Q: How does an antibody grip a patch made largely of charged and polar side chains, which water already solvates well? The target is the co-chaperone GroES from Cetobacterium, and the binder is an antibody Fv.

Target: MNIKPIGKRVLIEKIQQEEKTTSGILLLATNTEKTYSLGKIISLSENSEIIEQFNVNDSIIFKNSSGFQINTDGLEFIMLDLDEILGVIENKKD

Starting design: VH: QVQLVQSGAEVKKPGASVKVSCKASGYTFFNYYMNWVRQAPGQGLEWMGLIHVTSGDTNYAQKLQGRVTMTTDTSTSTAYMELRSLRSDDTAVYYCARNLRNKPFNYWGQGTLVTVSS VL: DIQMTQSPSSLSASVGDRVTITCKASQNINNFLGWYQQKPGKAPKRLIYSAKYLSSGVPSRFSGSGSGTEFTLTISNLQPEDFATYYCQQALSSPYTFGQGTKLEIK

This is the structural model for those sequences.
């Protein structure tokens, strides 16, 4: 099943976050009160404001609990409006 | 409406330096790349380098490495390109142009003619 | 560096014609490809982004296609204002290289 957003929307898959200290020690988050979430864009609407700013496979940051969760085929997706996206995570050599 | 306005034309002698400015207006100065592209008379477009406007990270064309410096001033929304040790073959129109990651340049400055003559 | 090769270098055509300009990348650039139009004395104007999407205000007689390493710009029903130089550009990664250009001239 393929979901294609319409309007100013993207479909994302939430990225599970692993937290590390400055020493590289992996922290398993036992406190889930972080203010943001990470997601990977898996589908884009054809709206020009969306397709000009984003690409499939972009990693984005958004506020926790934003958007509408969609559970289908054992997968969890989130439909986000443009104004719920806080930023795009970029690699320096892109 | 988005605008990129560049500084005026310059005439320089070989060995001098030039610094071209590019002031952005009409949008939030946020998380994009400012590119510099030049075009010698009758020639094609040559990418010179970029600066990521919030981090200050730069990447320069290998041919220009060591002669070019790109900077930004976020308080004035202005990007700068400095080209040193000018030669006659640096005569060109210099453009600033912005992009978001993995997108072609959607806004261009009007161009700045730099003439290098003895 | 990703090399972009355009063909032809120049092209003569008449008003009303359909023309095709080809751009090849030296490696896979997915759909991260733009097309620009440039008239003498002016900055380039972006026509196409992400290989196929028209920029705002660009007439529908312009179209882009392709992915991977081979891309085309097609101009149908040529108008007098379409006689210009056209450039492709890869947008996958810096250095953001351009094709050498295609000059489209009136026959």
């Amino acid at each position: 099943m393929n979901i294609k957003p319409i309007g100013k929307r993207v479909l994302i898959e939430k990225i599970q976050q692993e937290e590390k200290t400055t020493s590289g020690i992996l922290l398993l988050a036992t406190n889930t009160e972080k203010t943001y979430s990470l997601g990977k864009i898996i589908s884009l609407s054809e709206n020009s404001e969306i397709i000009e700013q984003f690409n499939v496979n972009d990693s984005i940051i958004f506020k926790n609990s934003s958007g509408f969760q969609i559970n289908t085929d054992g997968l969890e997706f989130i439909m986000l409006d443009l104004d719920e996206i806080l930023g795009v995570i970029e690699n320096k050599k892109d | 409406q988005v605008q990129l306005v560049q500084s005026g034309a310059e005439v320089k002698k070989p060995g001098a330096s030039v610094k071209v400015s590019c002031k952005a207006s009409g949008y939030t100065f946020f998380n994009y790349y400012m590119n510099w592209v030049r075009q010698a008379p009758g020639q094609g477009l040559e990418w010179m380098g970029l600066i990521h406007v919030t981090s200050g990270d730069t990447n320069y064309a290998q041919k220009l490495q060591g002669r070019v410096t790109m900077t930004t001033d976020t308080s004035t929304s202005t990007a700068y390109m400095e080209l040193r040790s000018l030669r006659s073959d640096d005569t060109a129109v210099y453009y600033c142009a912005r992009n978001l990651r993995n997108k072609p340049f959607n806004y261009w400055g009007q161009g700045t003619l730099v003439t290098v003559s003895s | 560096d990703i090399q972009m090769t355009q063909s032809p270098s120049s092209l003569s055509a008449s008003v009303g014609d359909r023309v095709t300009i080809t751009c090849k990348a030296s490696q896979n650039i997915n759909n991260f490809l733009g097309w620009y139009q440039q008239k003498p004395g002016k900055a380039p104007k972006r026509l196409i982004y992400s290989a196929k999407y028209l920029s705002s205000g660009v007439p529908s007689r312009f179209s882009g296609s392709g992915s991977g390493t081979e891309f085309t710009l097609t101009i149908s029903n040529l108008q007098p204002e379409d006689f210009a130089t056209y450039y492709c550009q890869q947008a996958l990664s810096s250095p953001y290289t351009f094709g050498q250009g295609t000059k489209l001239e009136i026959k």

A: It has to replace that water with suitable polar partners and close packing. All structures and binding outcomes here are computational estimates, and none has been measured. Numbering is sequential along each chain, not by an antibody scheme.

At the start, VH Lys103 reaches the target between Ile51 and Asn55, VH Leu100 rests on target Gln53, and VH Tyr33 hydrogen-bonds to target Glu90. VL Arg46 forms a salt bridge with target Glu52, while VL Phe32, Tyr49 and Tyr53 supply packing. Each trial is compared with the parent, the best design so far.

Q: Before I put VH R101M on the order sheet, does it hurt binding?

A: Yes, predicted binding suffers. In the parent, Arg101 of CDR-H3 only grazes target Asn55, Ile89, Glu90 and Asp94. With methionine, no reliable bound arrangement emerges. Losing a positive charge near acidic residues may matter, but such faint contacts cannot establish that.

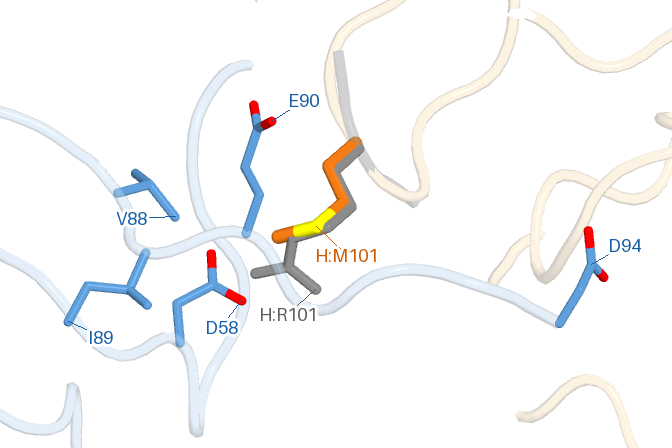
VH R101M near target Asp58, Val88, Ile89, Glu90 and Asp94, with the old side chain gray, the new one orange and target residues blue. Dashes in these pictures mark polar contacts in a single prediction; the description keeps to bonds found in a majority of the models.

Q: Can I order VH D57E with VH R101L without worrying about losing binding?

A: No, binding is predicted to drop. The parent's Asp57, in CDR-H2, just brushes target Lys92. Glutamate lengthens that side chain while leucine removes the charge at VH 101. The resulting complex is too uncertain to separate their effects.

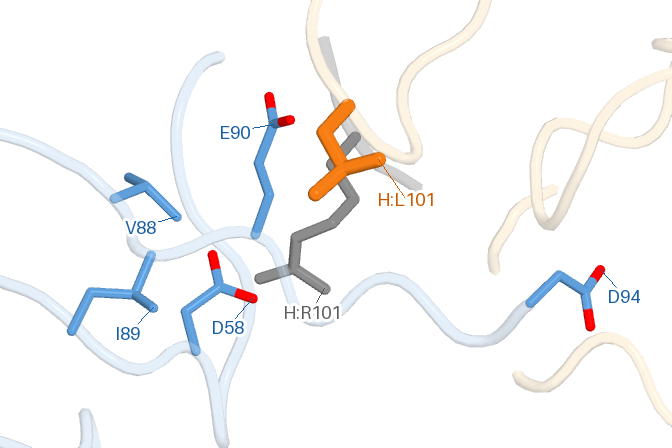
VH R101L near target Asp58, Glu90 and Asp94.

Q: Is the VH R101G variant a weaker or stronger partner?

A: Weaker, the prediction suggests. Glycine removes the side chain and may make the loop more flexible, and the variant has no convincing placement on the target. Arg101 stays.

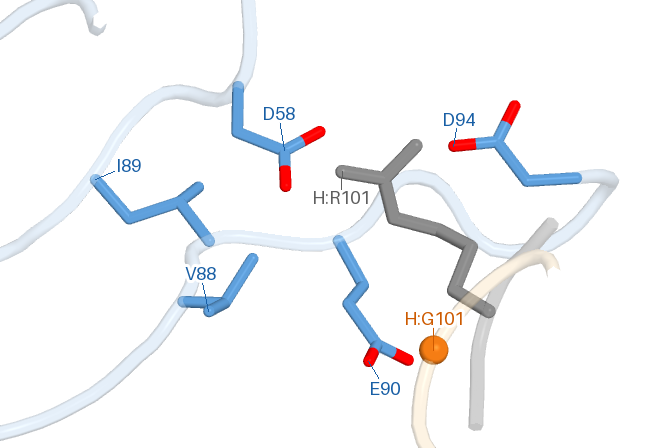
VH R101G laid onto the parent's pose, near target Glu90 and Asp94.

Q: How do VH L100I, VL F32Y and VL L92V together affect recognition?

A: Predicted recognition suffers. In the parent, VH Leu100 lies against target Gln53 and VL Phe32 against target Asn55, while VL Leu92 has no consistent partner. The substitutions look conservative, yet the binding mode becomes uncertain, and this trial cannot single out a cause.

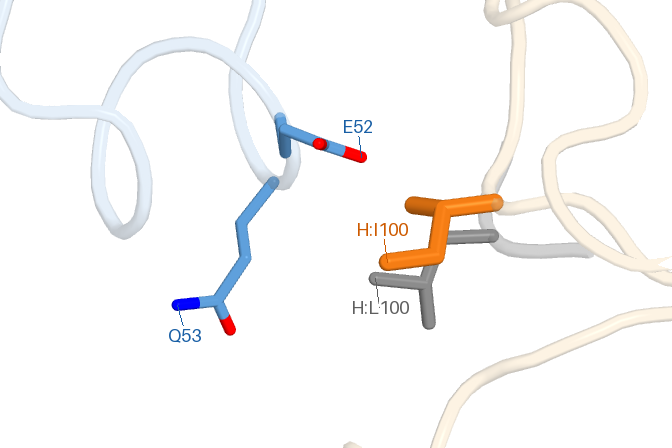
VH L100I beside target Glu52 and Gln53.

Q: Would VL S93L tighten or loosen the grip?

A: Neither, by prediction. Serine and leucine both skim target Asp94 from CDR-L3, so the extra hydrocarbon seems to find little to cover. The parent stays.

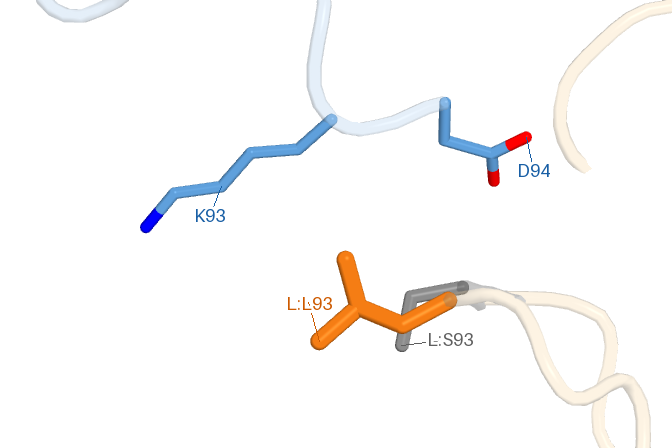
VL S93L near target Lys93 and Asp94.

Q: Before I order VH D57E with VL S93A, does the pair hurt binding?

A: No, it is predicted to be essentially neutral. VH 57 loses its faint contact with target Lys92, and VL 93 its faint contact with target Asp94. Neither contact appears to contribute much here, and neither substitution is kept.

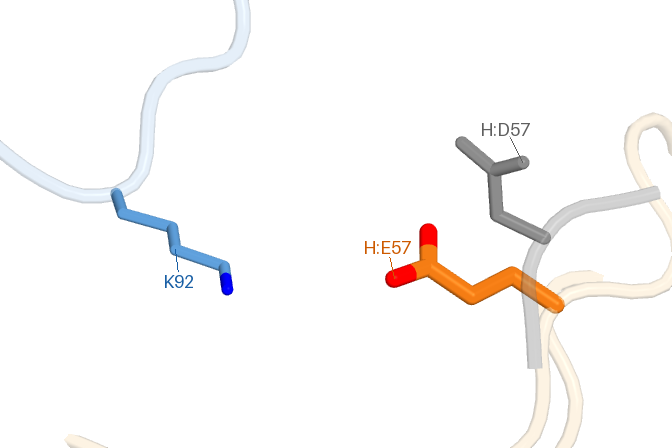
VH D57E near target Lys92.

Q: Can I order VH D57Y without losing binding?

A: Yes, binding is expected to hold steady. The glancing contact moves from target Lys92 to Lys93, and VH Arg101 gains a salt bridge with target Glu90. That brings no clear overall benefit, so the starting design remains the parent.

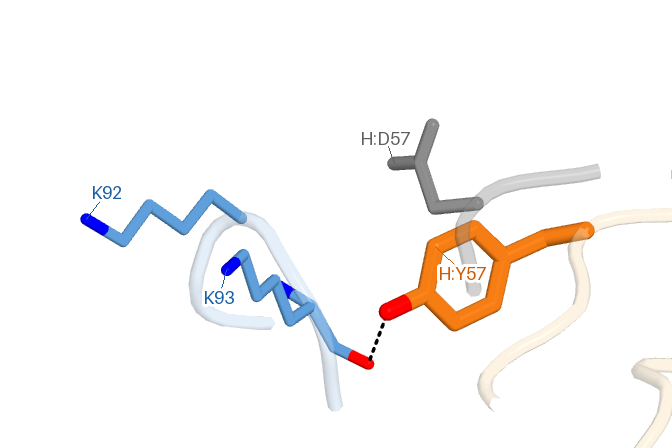
VH D57Y near target Lys92 and Lys93.

Q: Does VH K103G make a weaker or stronger partner?

A: Weaker, as modelled. Lys103 in CDR-H3 hydrogen-bonds to the target backbone at Ile51 and Phe54, lies against target Glu52 and hydrogen-bonds to target Asn55. Glycine offers neither the reach nor the amino group, and no dependable complex emerges. The lysine probably acts as an anchor.

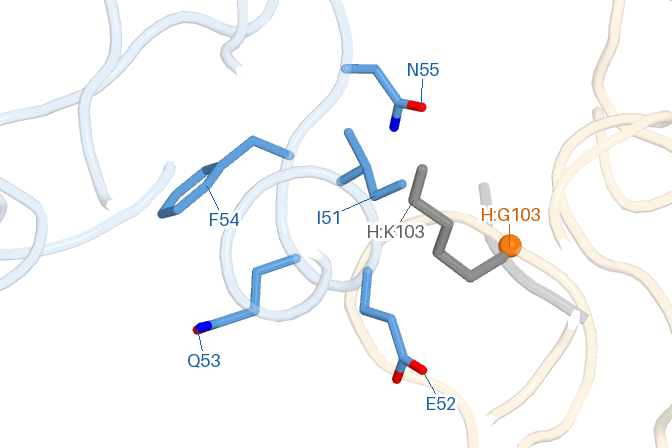
VH K103G laid onto the parent's pose, beside target Ile51 through Asn55.

Q: What does VL F32Y alone do to recognition?

A: Recognition suffers in the prediction. Phe32 of CDR-L1 sits against target Asn55, whereas the tyrosine variant cannot be placed with confidence. The added hydroxyl may lack room or a partner. This could also account for the earlier triple substitution's loss, though it does not clear the other two.

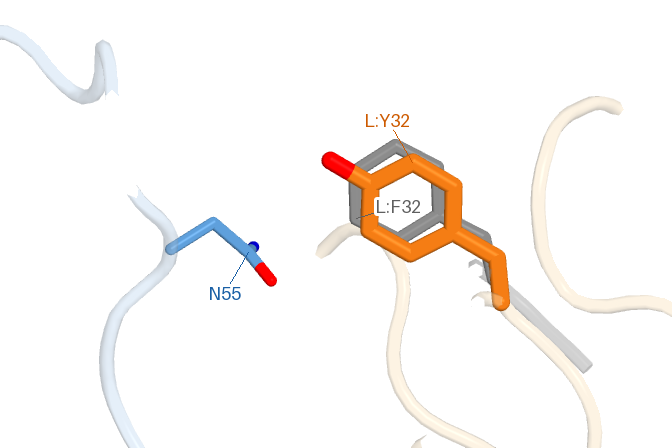
VL F32Y beside target Asn55.

Q: Would VH R101Y, VH N102R and VL L92Y together tighten or loosen the grip?

A: Tighten it, by prediction, and this becomes the parent. Where arginine only grazed, VH Tyr101 packs against target Glu90 and Asp94, hydrogen-bonding to Asp94 and the Asn91 backbone. VH Arg102 trades asparagine's light touch on target Asn55 for packing and a salt bridge with Asp94. VL Tyr92 just reaches that same target aspartate.

Plausibly the loop benefits from gaining a ring while keeping a positive charge next door, but the trial isolates no single substitution.

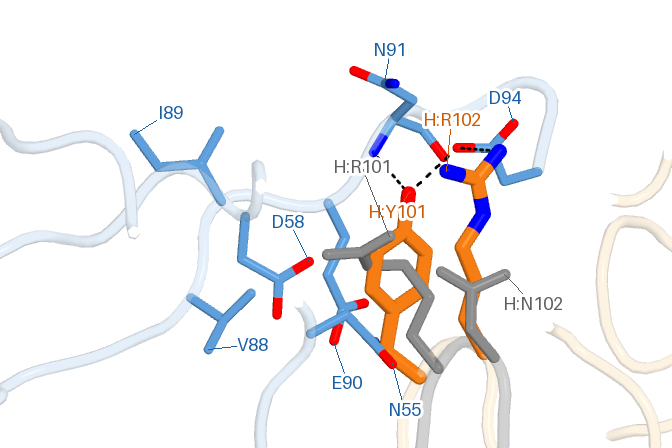
VH R101Y and N102R near target Asn55, Glu90, Asn91 and Asp94.

Q: Before VH Y33R goes on the order sheet, does it hurt binding?

A: No, it is actually predicted to help, and it is carried forward. This CDR-H1 position gives up its packing and hydrogen bond with target Glu90 and bonds to the Asp94 backbone instead. VH His52 and Asn59 also gain hydrogen bonds to that backbone, and Asn59 to the backbone of target Lys93. A long, positive donor probably suits the acidic end of the target chain.

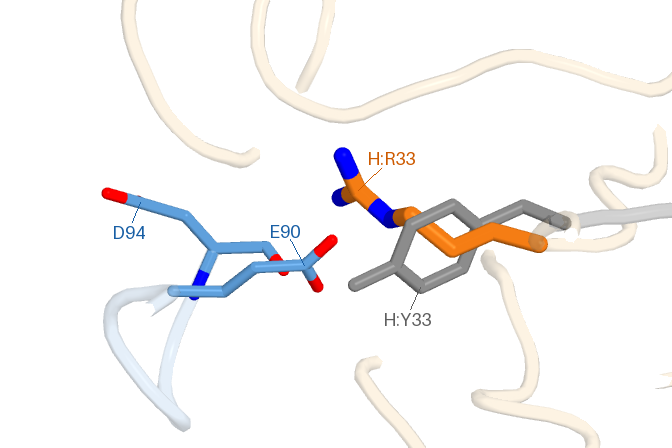
VH Y33R near target Glu90 and Asp94.

Q: Can I order VH Y101K with VL Y53L without worrying about binding?

A: No, predicted binding drops sharply. The parent's VH Tyr101 covers target Glu90 and Asp94 and bonds to the Asn91 backbone. VL Tyr53, in CDR-L2, covers target Glu46 and Ile51 and hydrogen-bonds to Glu46. With both rings gone, no trustworthy complex remains, though either loss could be responsible.

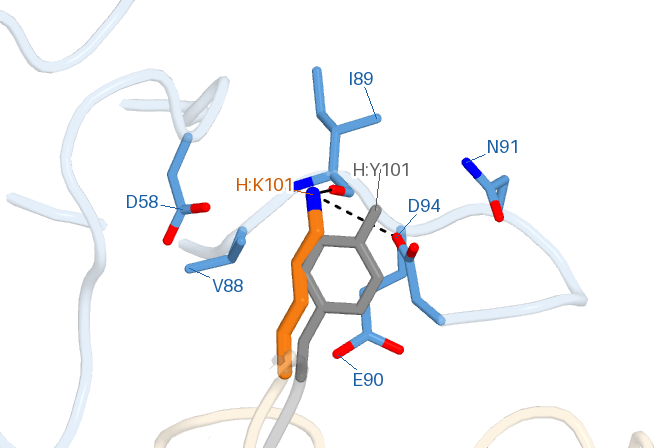
VH Y101K near target Glu90, Asn91 and Asp94.

Q: Is the variant with VH Y101L, VL Y53W and VL S94P a weaker or stronger partner?

A: Apparently neither, as computed, so the parent stays. VH Leu101 still covers target Glu90 and Asp94, losing the bond to Asn91 while its backbone bonds to target Asn55. VL Trp53 keeps the packing but not the hydrogen bond to target Glu46. VL Pro94 presses on target Asp94, which serine only brushed.

Elsewhere, VH Arg33 gains a salt bridge with target Glu90, VH Asn59 loses its bonds to the target backbone, and VL Tyr96 stops packing against target Asp94. Gains and losses may cancel.

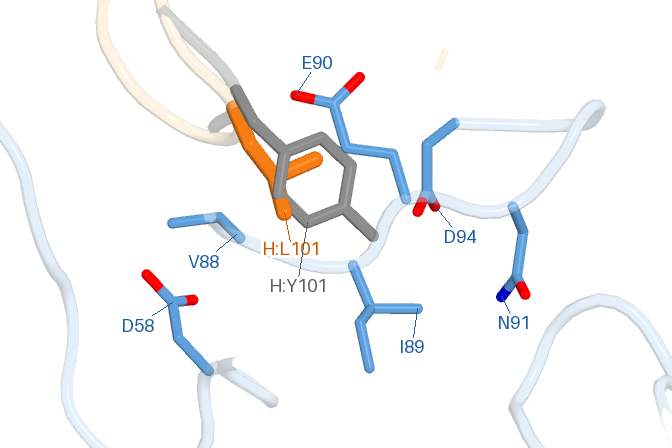
VH Y101L near target Glu90, Asn91 and Asp94.

Q: Could you help me understand the effect of VL S94L on recognition?

A: Predicted recognition improves, giving a new parent. Serine hardly meets target Lys93 and Asp94, but leucine packs against both, and its backbone hydrogen-bonds to that of Lys93. The larger side chain may steady the target's tail against CDR-L3.

VH Arg33 also gains a salt bridge with target Glu90 and VH Arg102 gains packing on target Asp94, although VH His52 and Asn59 release the target backbone.

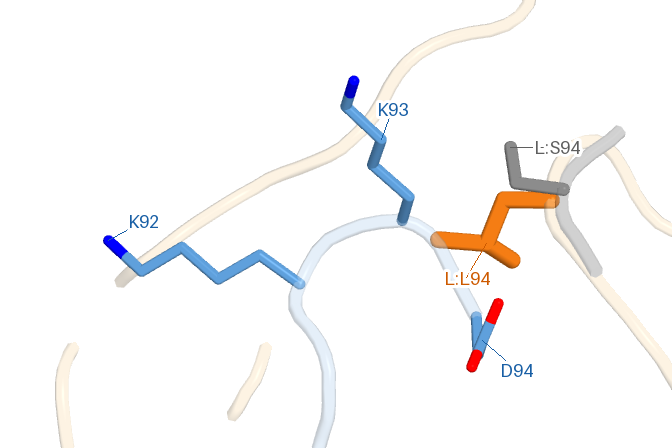
VL S94L beside target Lys92, Lys93 and Asp94.

Q: Would VL Y92F tighten or loosen the grip?

A: Likely neither, the prediction says. Either ring only skims target Asp94, so the hydroxyl seems dispensable. The parent keeps Tyr92.

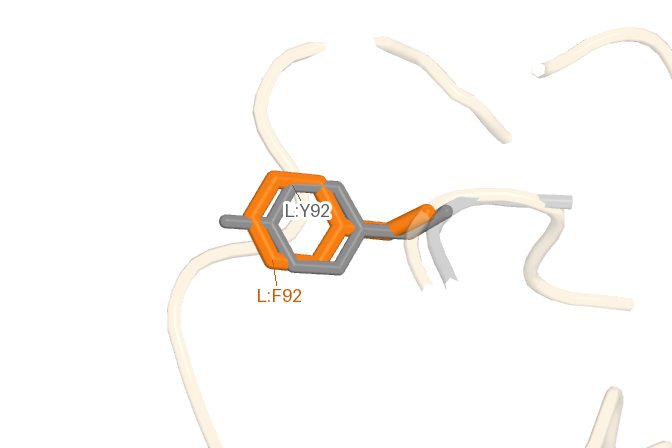
VL Y92F, with no target residue close enough to be drawn.

Q: Before I order VH F105P with VL Y49L, does the pair hurt binding?

A: No, it helps in the prediction, and both are carried forward. VH 105, in CDR-H3, has no lasting target contact as either residue. In the framework, VL Leu49 packs against target Ile51 and Glu52, as tyrosine did.

The gains lie elsewhere: VH Tyr101 reaches target Asp58, and VL Tyr96 packs against target Asp94 and bonds to its backbone. A shift in loop shape or seating is possible, but neither substitution can be credited alone.

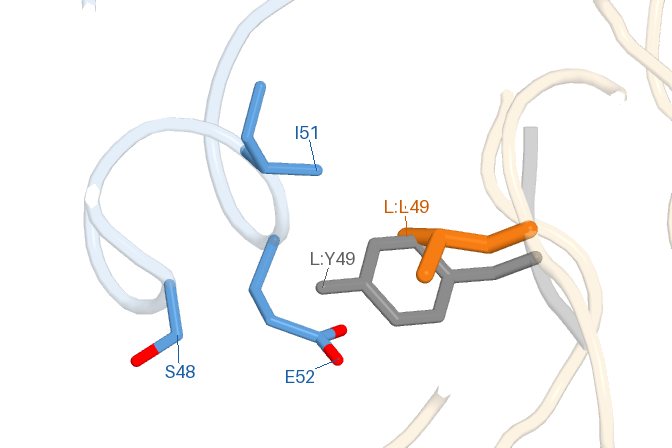
VL Y49L near target Ser48, Ile51 and Glu52.

Q: Can I order VH R102L, VL Y92L and VL Y96L together without losing binding?

A: No, binding is expected to fall steeply. VH Leu102 rests on target Asn55, giving up arginine's salt bridge and packing with Asp94. VL Leu96 loses tyrosine's hold on that aspartate, while VL 92 still only brushes it.

VH Tyr101 also loses contacts with target Asn55 and Asp58, and VL Leu94 its backbone bond to target Lys93. New packing of VH Phe29 on target Gln53 does not compensate. Stripping polar partners from target Asp94 is a likely cause.

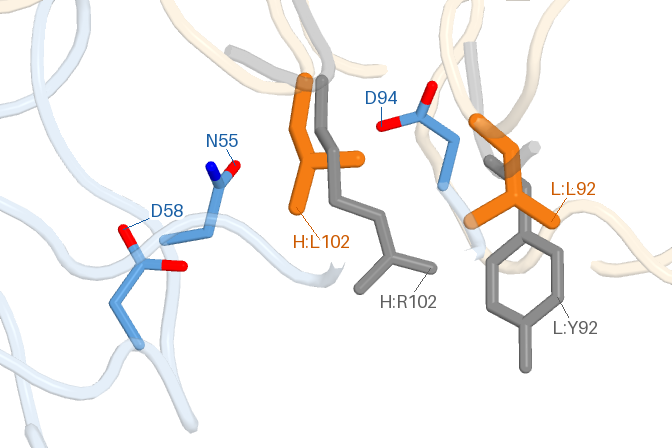
VH R102L and VL Y92L, with target Asn55, Asp58 and Asp94.

Q: Does VH Y101L alone make a weaker or stronger partner?

A: Much weaker, by prediction. In this parent, Tyr101 spans target Asp58, Val88, Glu90 and Asp94, with hydrogen bonds to Asp94 and the Asn91 backbone. Leucine retains only the backbone bond to target Asn55 and packing on Asp94. VL Leu94 also lets go of target Lys93, and VL Tyr96 loses its packing on target Asp94.

The same substitution is tolerated in the earlier trial with VL Y53W and S94P, so its cost seems to depend on the parent or the accompanying substitutions.

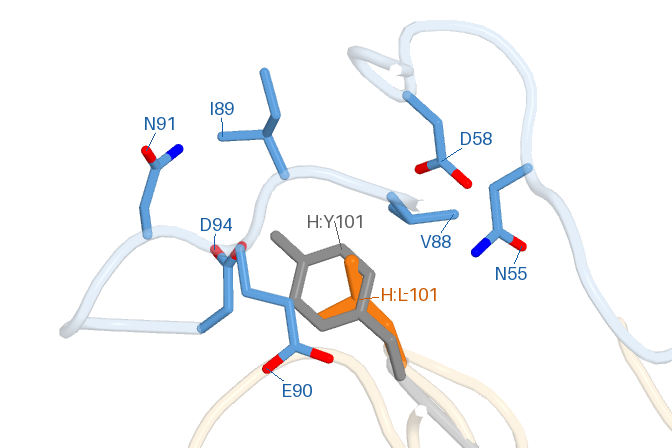
VH Y101L near target Asn55, Asp58, Val88, Glu90, Asn91 and Asp94.

Q: Which design is best overall?

A: The one carrying VH Y33R, R101Y, N102R and F105P with VL Y49L, L92Y and S94L. It is predicted to bind far better than the start, with a confidently modelled interface.

Final design: VH: QVQLVQSGAEVKKPGASVKVSCKASGYTFFNYRMNWVRQAPGQGLEWMGLIHVTSGDTNYAQKLQGRVTMTTDTSTSTAYMELRSLRSDDTAVYYCARNLYRKPPNYWGQGTLVTVSS VL: DIQMTQSPSSLSASVGDRVTITCKASQNINNFLGWYQQKPGKAPKRLILSAKYLSSGVPSRFSGSGSGTEFTLTISNLQPEDFATYYCQQAYSLPYTFGQGTKLEIK

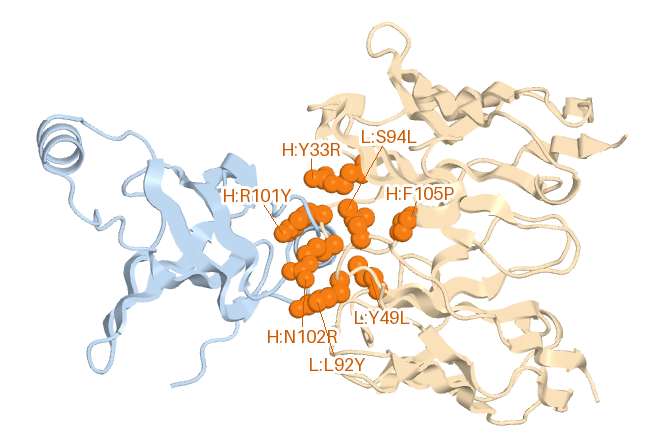
The final complex, with the target pale blue, the binder pale orange and side chains that differ from the start as orange spheres.

Q: What does this target want from a binder?

A: The predictions favor positive partners for its acids: VH Arg33 for target Glu90, VH Arg102 for target Asp94 and VL Arg46 for target Glu52. Around the target's tail, they favor tyrosines that both pack and hydrogen-bond at VH 101 and VL 96, with leucine at VL 94. VH His52 adds a hydrogen bond to target Glu90, and VH Asp57 a salt bridge with target Lys92.

Around the target helix, they favor VH Lys103 as a donor to the backbone, flanked by packing from VH Leu100 and VL Phe32, Leu49 and Tyr53.

They disfavor removing that lysine's side chain, adding a hydroxyl at VL 32, or exchanging the polar partners of target Asp94 for leucines. Peripheral VL 92 and 93 seem more tolerant.